Scientist: A tyrosine stands out on one helix of our target, an HTH HARE-type domain-containing protein.

The target sequence is: MMPKSPPALKVADEVWIATALLHRENPGRPDFTVTEIVERARKEGLFQPPRPSVYVHAVQHCVANRRPNPGRHRMLFETGQSRRRLFRPGDPYDPAREGGKITPAREDIPTAYGELLDWYHSEYAGRRPPVREADPLLSLRGSGTALWSDEPADEYVRRLREGWE

The starting nanobody is: QVQLVESGGGLVQAGGSLRLSCAASRSGVRLLIVGWYRQAPGKQRELVADILLTGNTYYADSVKGRFTIARDNAKNTAYLQMNSLKPEDTAVYYCNAFVEDRDEEELWGQGTQVTVSS

The two are predicted to dock like this:
Amino acid sequence: MMPKSPPALKVADEVWIATALLHRENPGRPDFTVTEIVERARKEGLFQPPRPSVYVHAVQHCVANRRPNPGRHRMLFETGQSRRRLFRPGDPYDPAREGGKITPAREDIPTAYGELLDWYHSEYAGRRPPVREADPLLSLRGSGTALWSDEPADEYVRRLREGWE
Amino acid sequence: QVQLVESGGGLVQAGGSLRLSCAASRSGVRLLIVGWYRQAPGKQRELVADILLTGNTYYADSVKGRFTIARDNAKNTAYLQMNSLKPEDTAVYYCNAFVEDRDEEELWGQGTQVTVSS
């Protein structure tokens, strides 16, 4: 039976699936590099051709403990430079990401990957995070020191990337 | 400020070759993923080839066997060797890269015209 595909797999959901697969395949590892996530997404072949937005989402748009610029999902958690894991409810996050998406909606991903959501809720989300100390980025969230870094050029480039779909 | 500096476009006859270059403007920065996109008039921009920090590559079907992407990490430079060029390869070619030394900022080059005459 062929998996039921949504009309277009969202970039954030592609990143989430790739990262979930890495966790499942490497249960002893607490996190992965952004490059590993991108490579895993390509290996799975969820979307062709490869999209540069996958990288941007793994670096920024999906990362709960980074200030939004401008993506505000809470699907990944930054554990170090270029290192990510799936976000767990209870992890610290930038307050500007309040209400942001944590997991794919089941209807937005191919049915074959619905079991990853089951795994996430029953296995992953209930586990204590490997990193329990306050994140320095979280301690700076909402401080106002970075509020004035918005630039039109960055918005233009971001819009071009998201337009790949 | 880091910028991508592109070079190597131009006019060439069908069957000919060109080599595009894309370099970071500053040493000490690491390019994470570097890719080439192209856009012909009236068409959508398409990914031609990219290369990951690990050396893994992707090629669009239309260029496989004719184009080769490579990187020189010591120079923070990527190259697109384009052989056996065809008129349908005519487009503006854009370099795209992510730089690690900041917030992993995505950068685009200004674009370089490649014209393949029959």

Colleague: Every structure and outcome here is computed, and nothing is measured. Numbering is sequential along each chain, without an antibody scheme. Replaced residues are the binder's, and the partners they touch are the target's.

Scientist: The starting nanobody has no reliable pose, so no assignable contacts. Does E100P+E106R, in CDR3, give it better affinity?

Colleague: No, predicted affinity is about equal, and the pose remains uncertain. The start stays the parent sequence, which changes only when a mutant beats it.

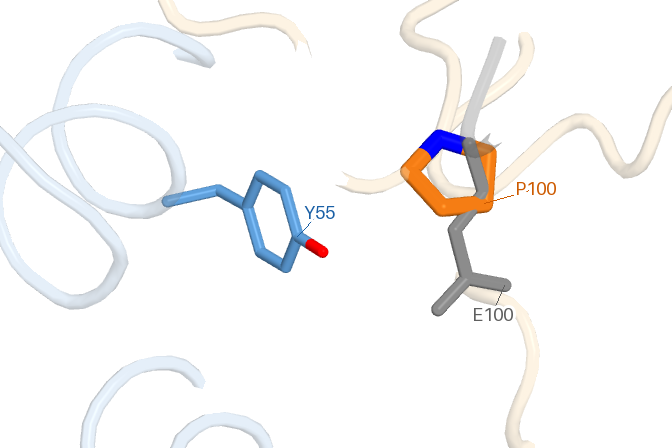
E100P is shown with target Y55, the old side chain gray, the new orange and target residues blue. These views use one predicted model apiece and draw its polar contacts as dashes; the discussion ignores those that don't recur across predictions.

Scientist: Does L52F+N56T+E104I, spanning CDR2 and CDR3, outperform that unplaced parent?

Colleague: Yes, by far in the predictions, and it becomes the parent sequence. F52 lies against helical T35, V38, E39 and R42, T56 grazes E39, and I104 meets Y55 and V59. That nonpolar pair plausibly prefers isoleucine to charged glutamate, though no replacement is isolated.

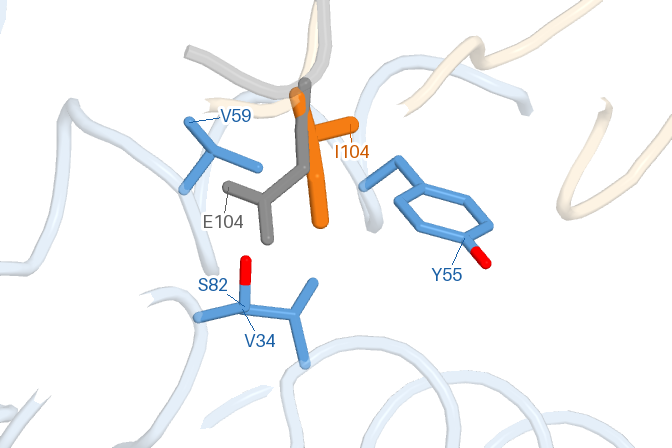
E104I is shown with target V34, Y55, V59 and S82.

Scientist: Binder Y58 rests on P50, and E100 hydrogen-bonds to S82. Is Y58S+E100D going to bind worse?

Colleague: Yes, it is predicted to. In a shifted pose, S58 hydrogen-bonds to R42 and D100 brushes N69. These may not repay the lost ring packing and S82 bond.

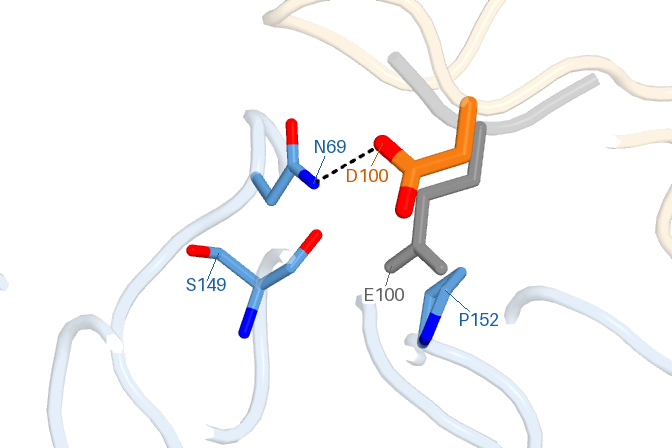
E100D is shown with target N69, S149 and P152.

Scientist: How would F52L+Y58W change engagement, given F52 on the helix and Y58 on P50?

Colleague: It weakens modelled engagement. L52 touches V38 and R42, while W58 covers P49 and P50 and hydrogen-bonds to Q48. The pose is different, and these contacts alone don't explain the decline.

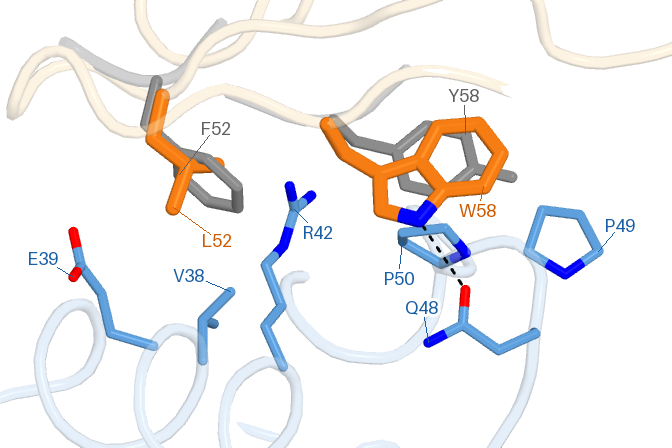
F52L+Y58W is shown with target V38, R42, Q48, P49 and P50.

Scientist: Binder T54 grazes E39, R102 grazes Q81, and E106 skims P52 and V56. Is T54Q+R102D+E106W likely to hurt?

Colleague: Yes, severe harm is predicted, with no dependable pose. Such light contacts explain little, though added bulk or charge reversal could matter.

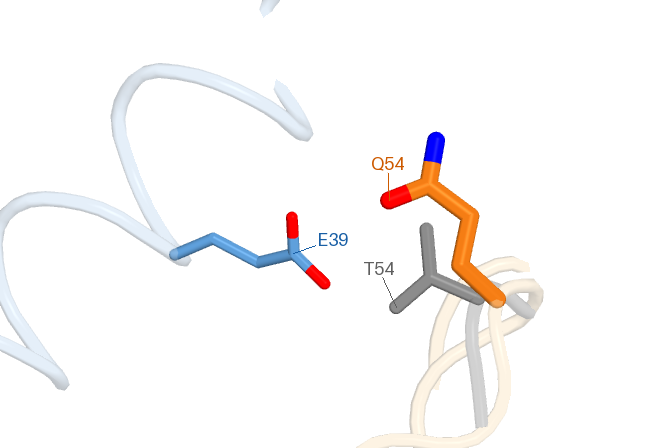
T54Q is shown with target E39.

Scientist: Binder L32 touches Y55, D50 forms a salt bridge with R42, and F98 covers P52, Y55 and V56. Does L32G+D50G+F98Y reduce affinity?

Colleague: Yes, predicted affinity falls sharply, and placement becomes uncertain. The glycines remove a nonpolar side chain and a charge partner, while tyrosine adds a hydroxyl at a greasy patch. Any could contribute.

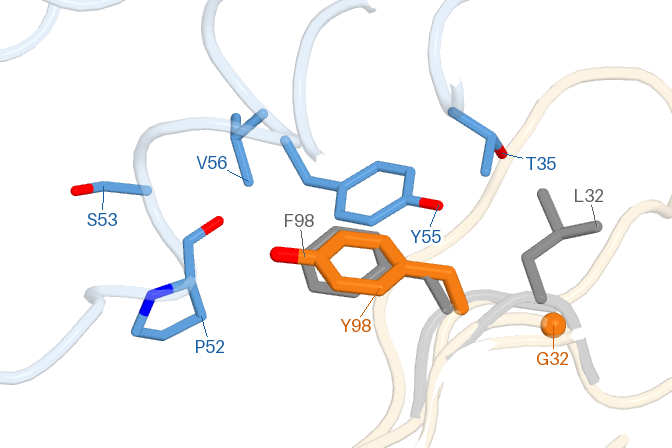
L32G+F98Y is shown with target T35, P52, Y55 and V56.

Scientist: With T54 beside E39 and F98 on that patch, does T54K+F98Q give better affinity?

Colleague: No, far poorer computed affinity, without a credible pose. Losing the aromatic ring may outweigh any attraction between lysine and target E39.

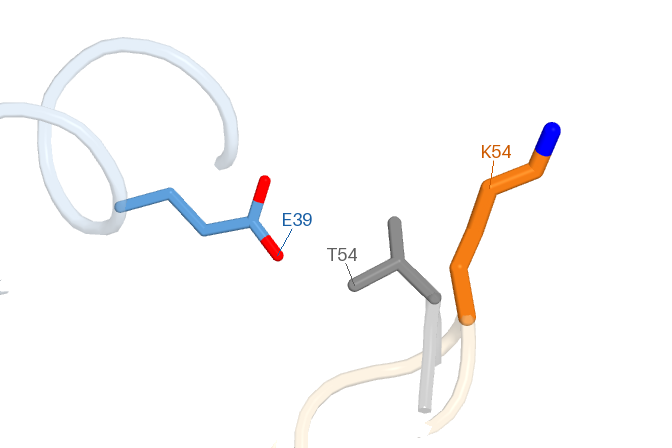
T54K is shown with target E39.

Scientist: Binder Y58 contacts P50, I104 contacts Y55 and V59, and E105 has no steady partner. Does Y58W+I104M+E105Y outperform the parent sequence?

Colleague: No, it is predicted to underperform. The pose shifts, with W58 again reaching Q48, P49 and P50, M104 touching V34, V59 and S82, and Y105 unengaged. Losing position 104's contact with Y55 may be costly.

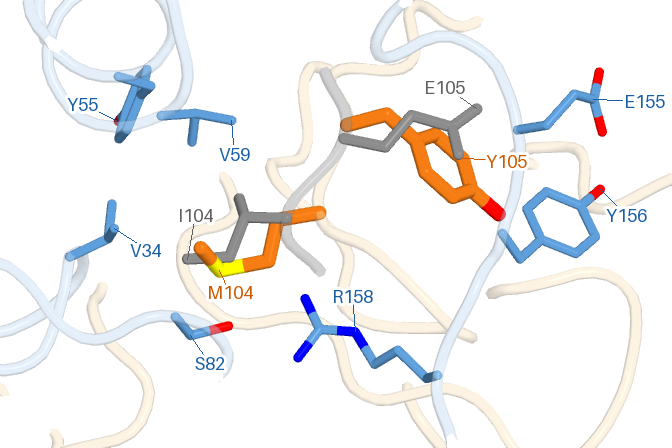
I104M+E105Y is shown with target V34, Y55, V59 and S82.

Scientist: Binder F52 lies against the R42 helix, Y58 rests on P50, and N96 skims P52. Will F52Y+Y58K+N96R bind worse?

Colleague: Yes, far worse by prediction, with no settled pose. Two new positive charges may suit these proline surfaces poorly, especially near target R42.

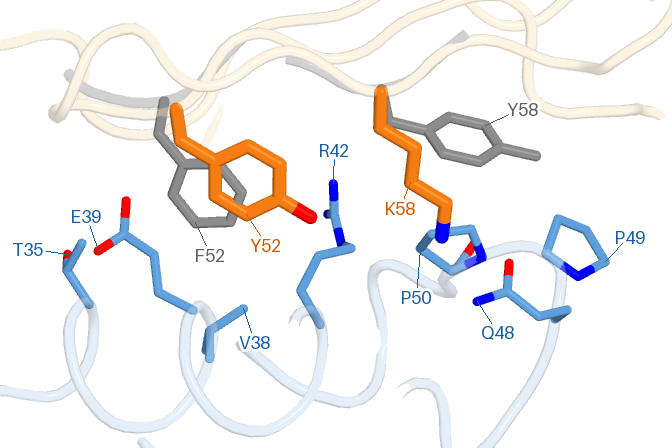
F52Y+Y58K is shown with target V38, E39, R42 and P50.

Scientist: Binder L53 has no steady contact, and T54 only grazes E39. How would L53I+T54S change engagement?

Colleague: It strengthens modelled engagement and becomes the parent sequence. The pose shifts and S54 hydrogen-bonds to E39, while I53 lacks a steady partner. The smaller serine may position its hydroxyl better, though I53 could help indirectly.

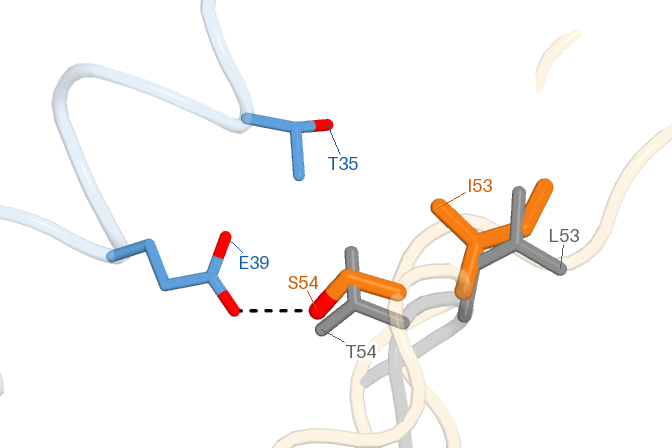
L53I+T54S is shown with target T35 and E39.

Scientist: Binder L32 touches only Y55, while F52 touches T35, V38, E39 and R42. Is L32F+F52L likely to hurt?

Colleague: No, it is predicted to help greatly, and both replacements join the parent sequence. F32 spans T35, V38 and Y55, while L52 retains V38, E39 and R42. As the pose shifts, binder I33 gains P52, Y58 gains P49, and R102's backbone hydrogen bond moves from Q81 to R66. Binder Y37 loses P52, and E100 loses S82. The new ring may bridge two target helices, with leucine making room.

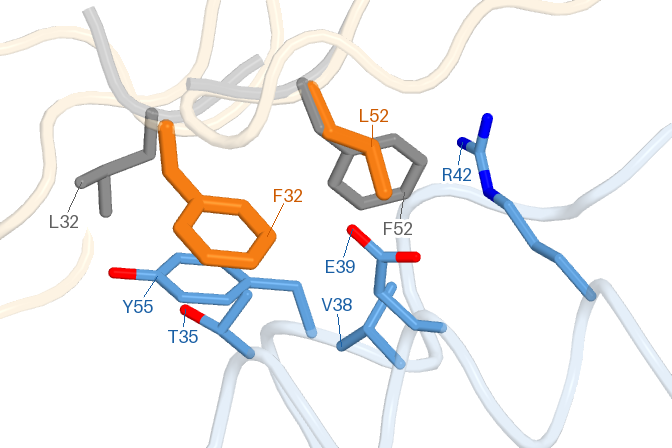
L32F+F52L is shown with target T35, V38, E39, R42 and Y55.

Scientist: Binder I33 now rests on P52, Y58 covers P49 and P50, and D103 brushes R66. Does I33V+Y58R+D103E reduce affinity?

Colleague: Yes, computed affinity drops steeply, leaving no trustworthy pose. A shorter side chain at 33 and a lost ring at 58 may undermine packing against the prolines.

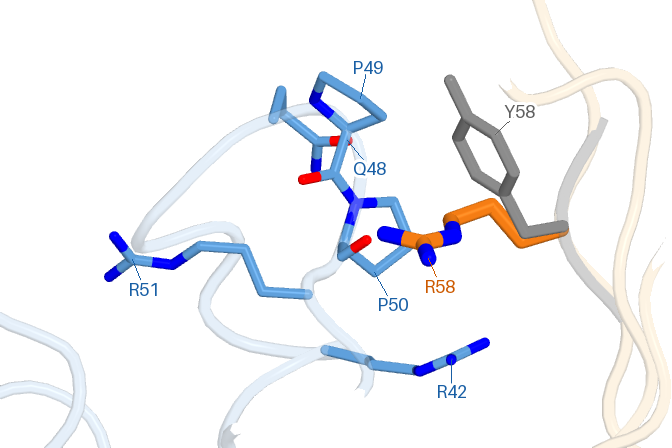
Y58R is shown with target R42, P49, P50 and R51.

Scientist: Binder F32 spans T35, V38 and Y55, and I104 now meets V56 and V59. Does F32L+I104V improve affinity?

Colleague: No, predicted affinity is much poorer. In a shifted pose, L32 keeps only Y55, V104 keeps only V56, and R102 loses R66. The smaller side chains probably underfill the interface.

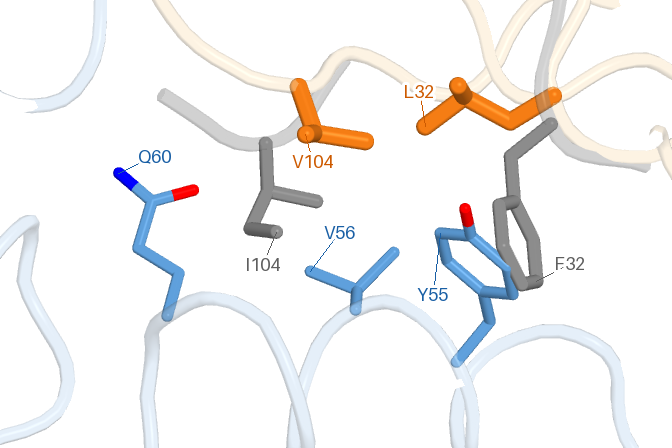
F32L+I104V is shown with target Y55, V56 and Q60.

Scientist: Take those same two residues, plus F98 on P52, Y55 and V56. Does F32P+F98Y+I104T outperform the parent sequence?

Colleague: No, it is expected to underperform badly. The pose moves, and Y98 keeps those partners, but P32 touches only Y55, while T104 meets Y55 and V56. Reduced nonpolar coverage is a plausible cause.

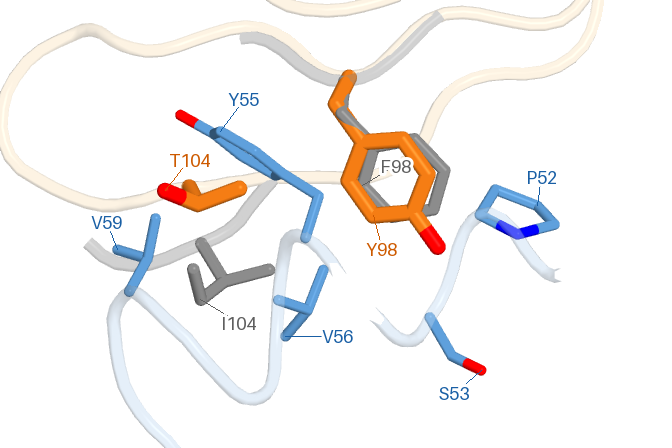
F98Y+I104T is shown with target P52, Y55, V56 and V59.

Scientist: Binder S54 hydrogen-bonds to E39, and E106 skims W164. Is S54Y+E106M going to bind worse?

Colleague: Yes, much worse in the model. Y54 merely brushes T35, M106 has no steady partner, and the shifted pose loses packing of I33 on P52 and R102 on R66. Tyrosine may be too bulky to preserve serine's bond.

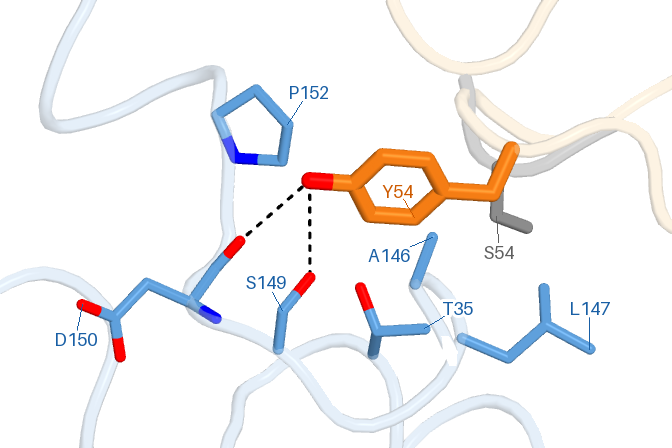
S54Y is shown with target T35, A146 and L147.

Scientist: How would S54D+F98Y change engagement, given that E39 bond and F98's nonpolar patch?

Colleague: It greatly weakens predicted engagement, and no reliable pose emerges. Aspartate probably repels target E39, though the added hydroxyl at 98 may also count.

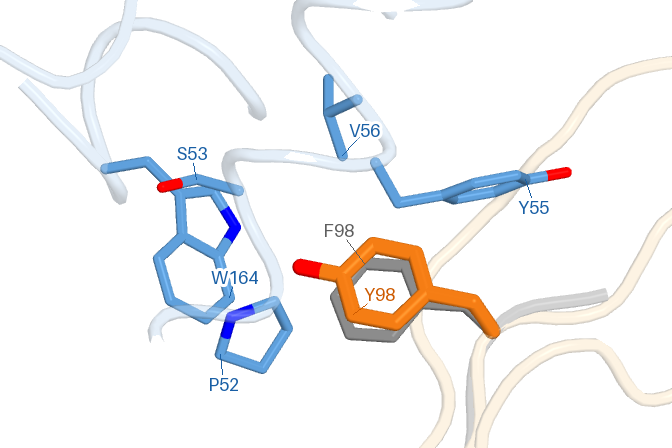
F98Y is shown with target P52, Y55 and V56.

Scientist: Binder I53 only grazes T35, and D103 only grazes R66. Is I53L+D103S likely to hurt?

Colleague: Yes, a large loss is predicted. L53 has no steady contact, and S103 brushes N69. The pose shifts, and binder L47 gains P49, but F32 loses T35 and V38, and R102 loses its backbone bond to R66. The replaced residues may support loop shapes that position other contacts.

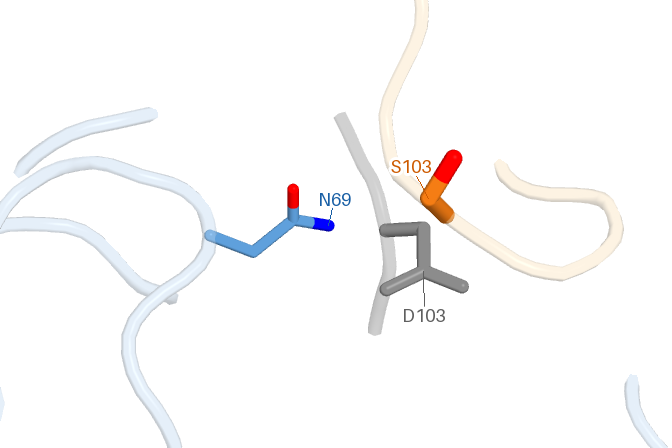
D103S is shown with target N69.

Scientist: Binder L52 touches V38, E39 and R42. R102 forms a salt bridge with E78 and, despite their like charges, lies against R66, bonding through its backbone. Does L52F+R102E reduce affinity?

Colleague: Yes, expected affinity falls steeply, and the pose is unresolved. Glutamate might suit target R66 but repel E78, and phenylalanine might now crowd binder F32.

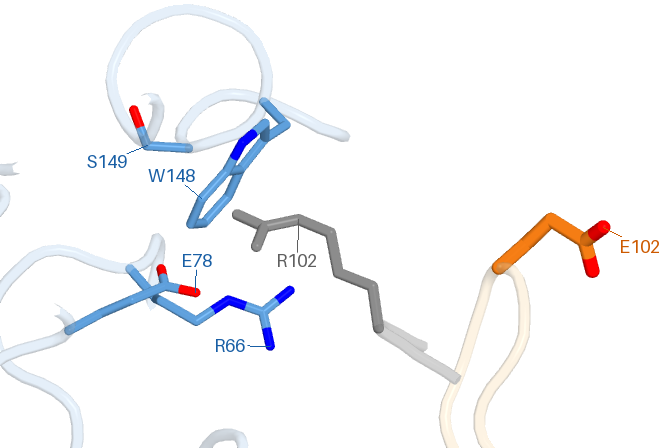
R102E is shown with target R66, E78 and W148.

Scientist: Which design comes out best overall?

Colleague: The one carrying L32F+L53I+T54S+N56T+E104I, with position 52 back to leucine. It has a confident modelled interface and is predicted to bind far better than the start.

Its sequence is: QVQLVESGGGLVQAGGSLRLSCAASRSGVRLFIVGWYRQAPGKQRELVADILISGTTYYADSVKGRFTIARDNAKNTAYLQMNSLKPEDTAVYYCNAFVEDRDIEELWGQGTQVTVSS

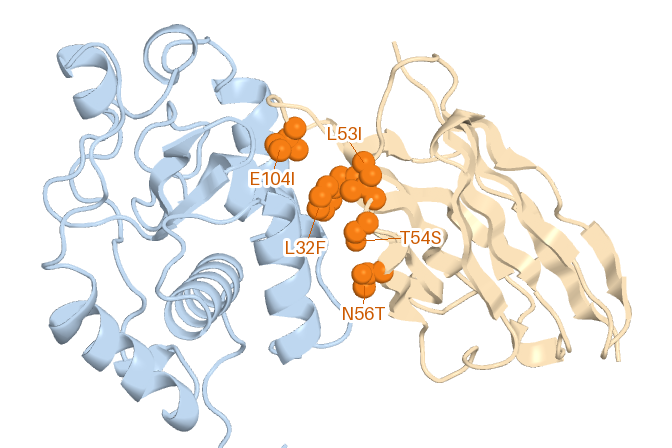
The whole complex is shown with the target pale blue, the binder pale orange and side chains differing from the start as orange spheres.

Scientist: What does this target want from a binder?

Colleague: The predictions favor a nonpolar core, with aromatic F32 bridging target T35, V38 and Y55, F98 covering P52, Y55 and V56, and branched I104 on V56 and V59. Binder I33, L47 and Y58 cover the target prolines, and L52 lies against the V38 helix.

Around that core, they favor small hydroxyl side chains at binder 54 and 56 for target E39, acidic D50 for R42, and R102 for E78 and R66. Because the replacements come in groups, individual preferences remain inferences. The predictions argue against shrinking the core side chains, putting positive charge at 58, placing bulk or acid at 54, and assuming that lightly touching loop residues are free to change.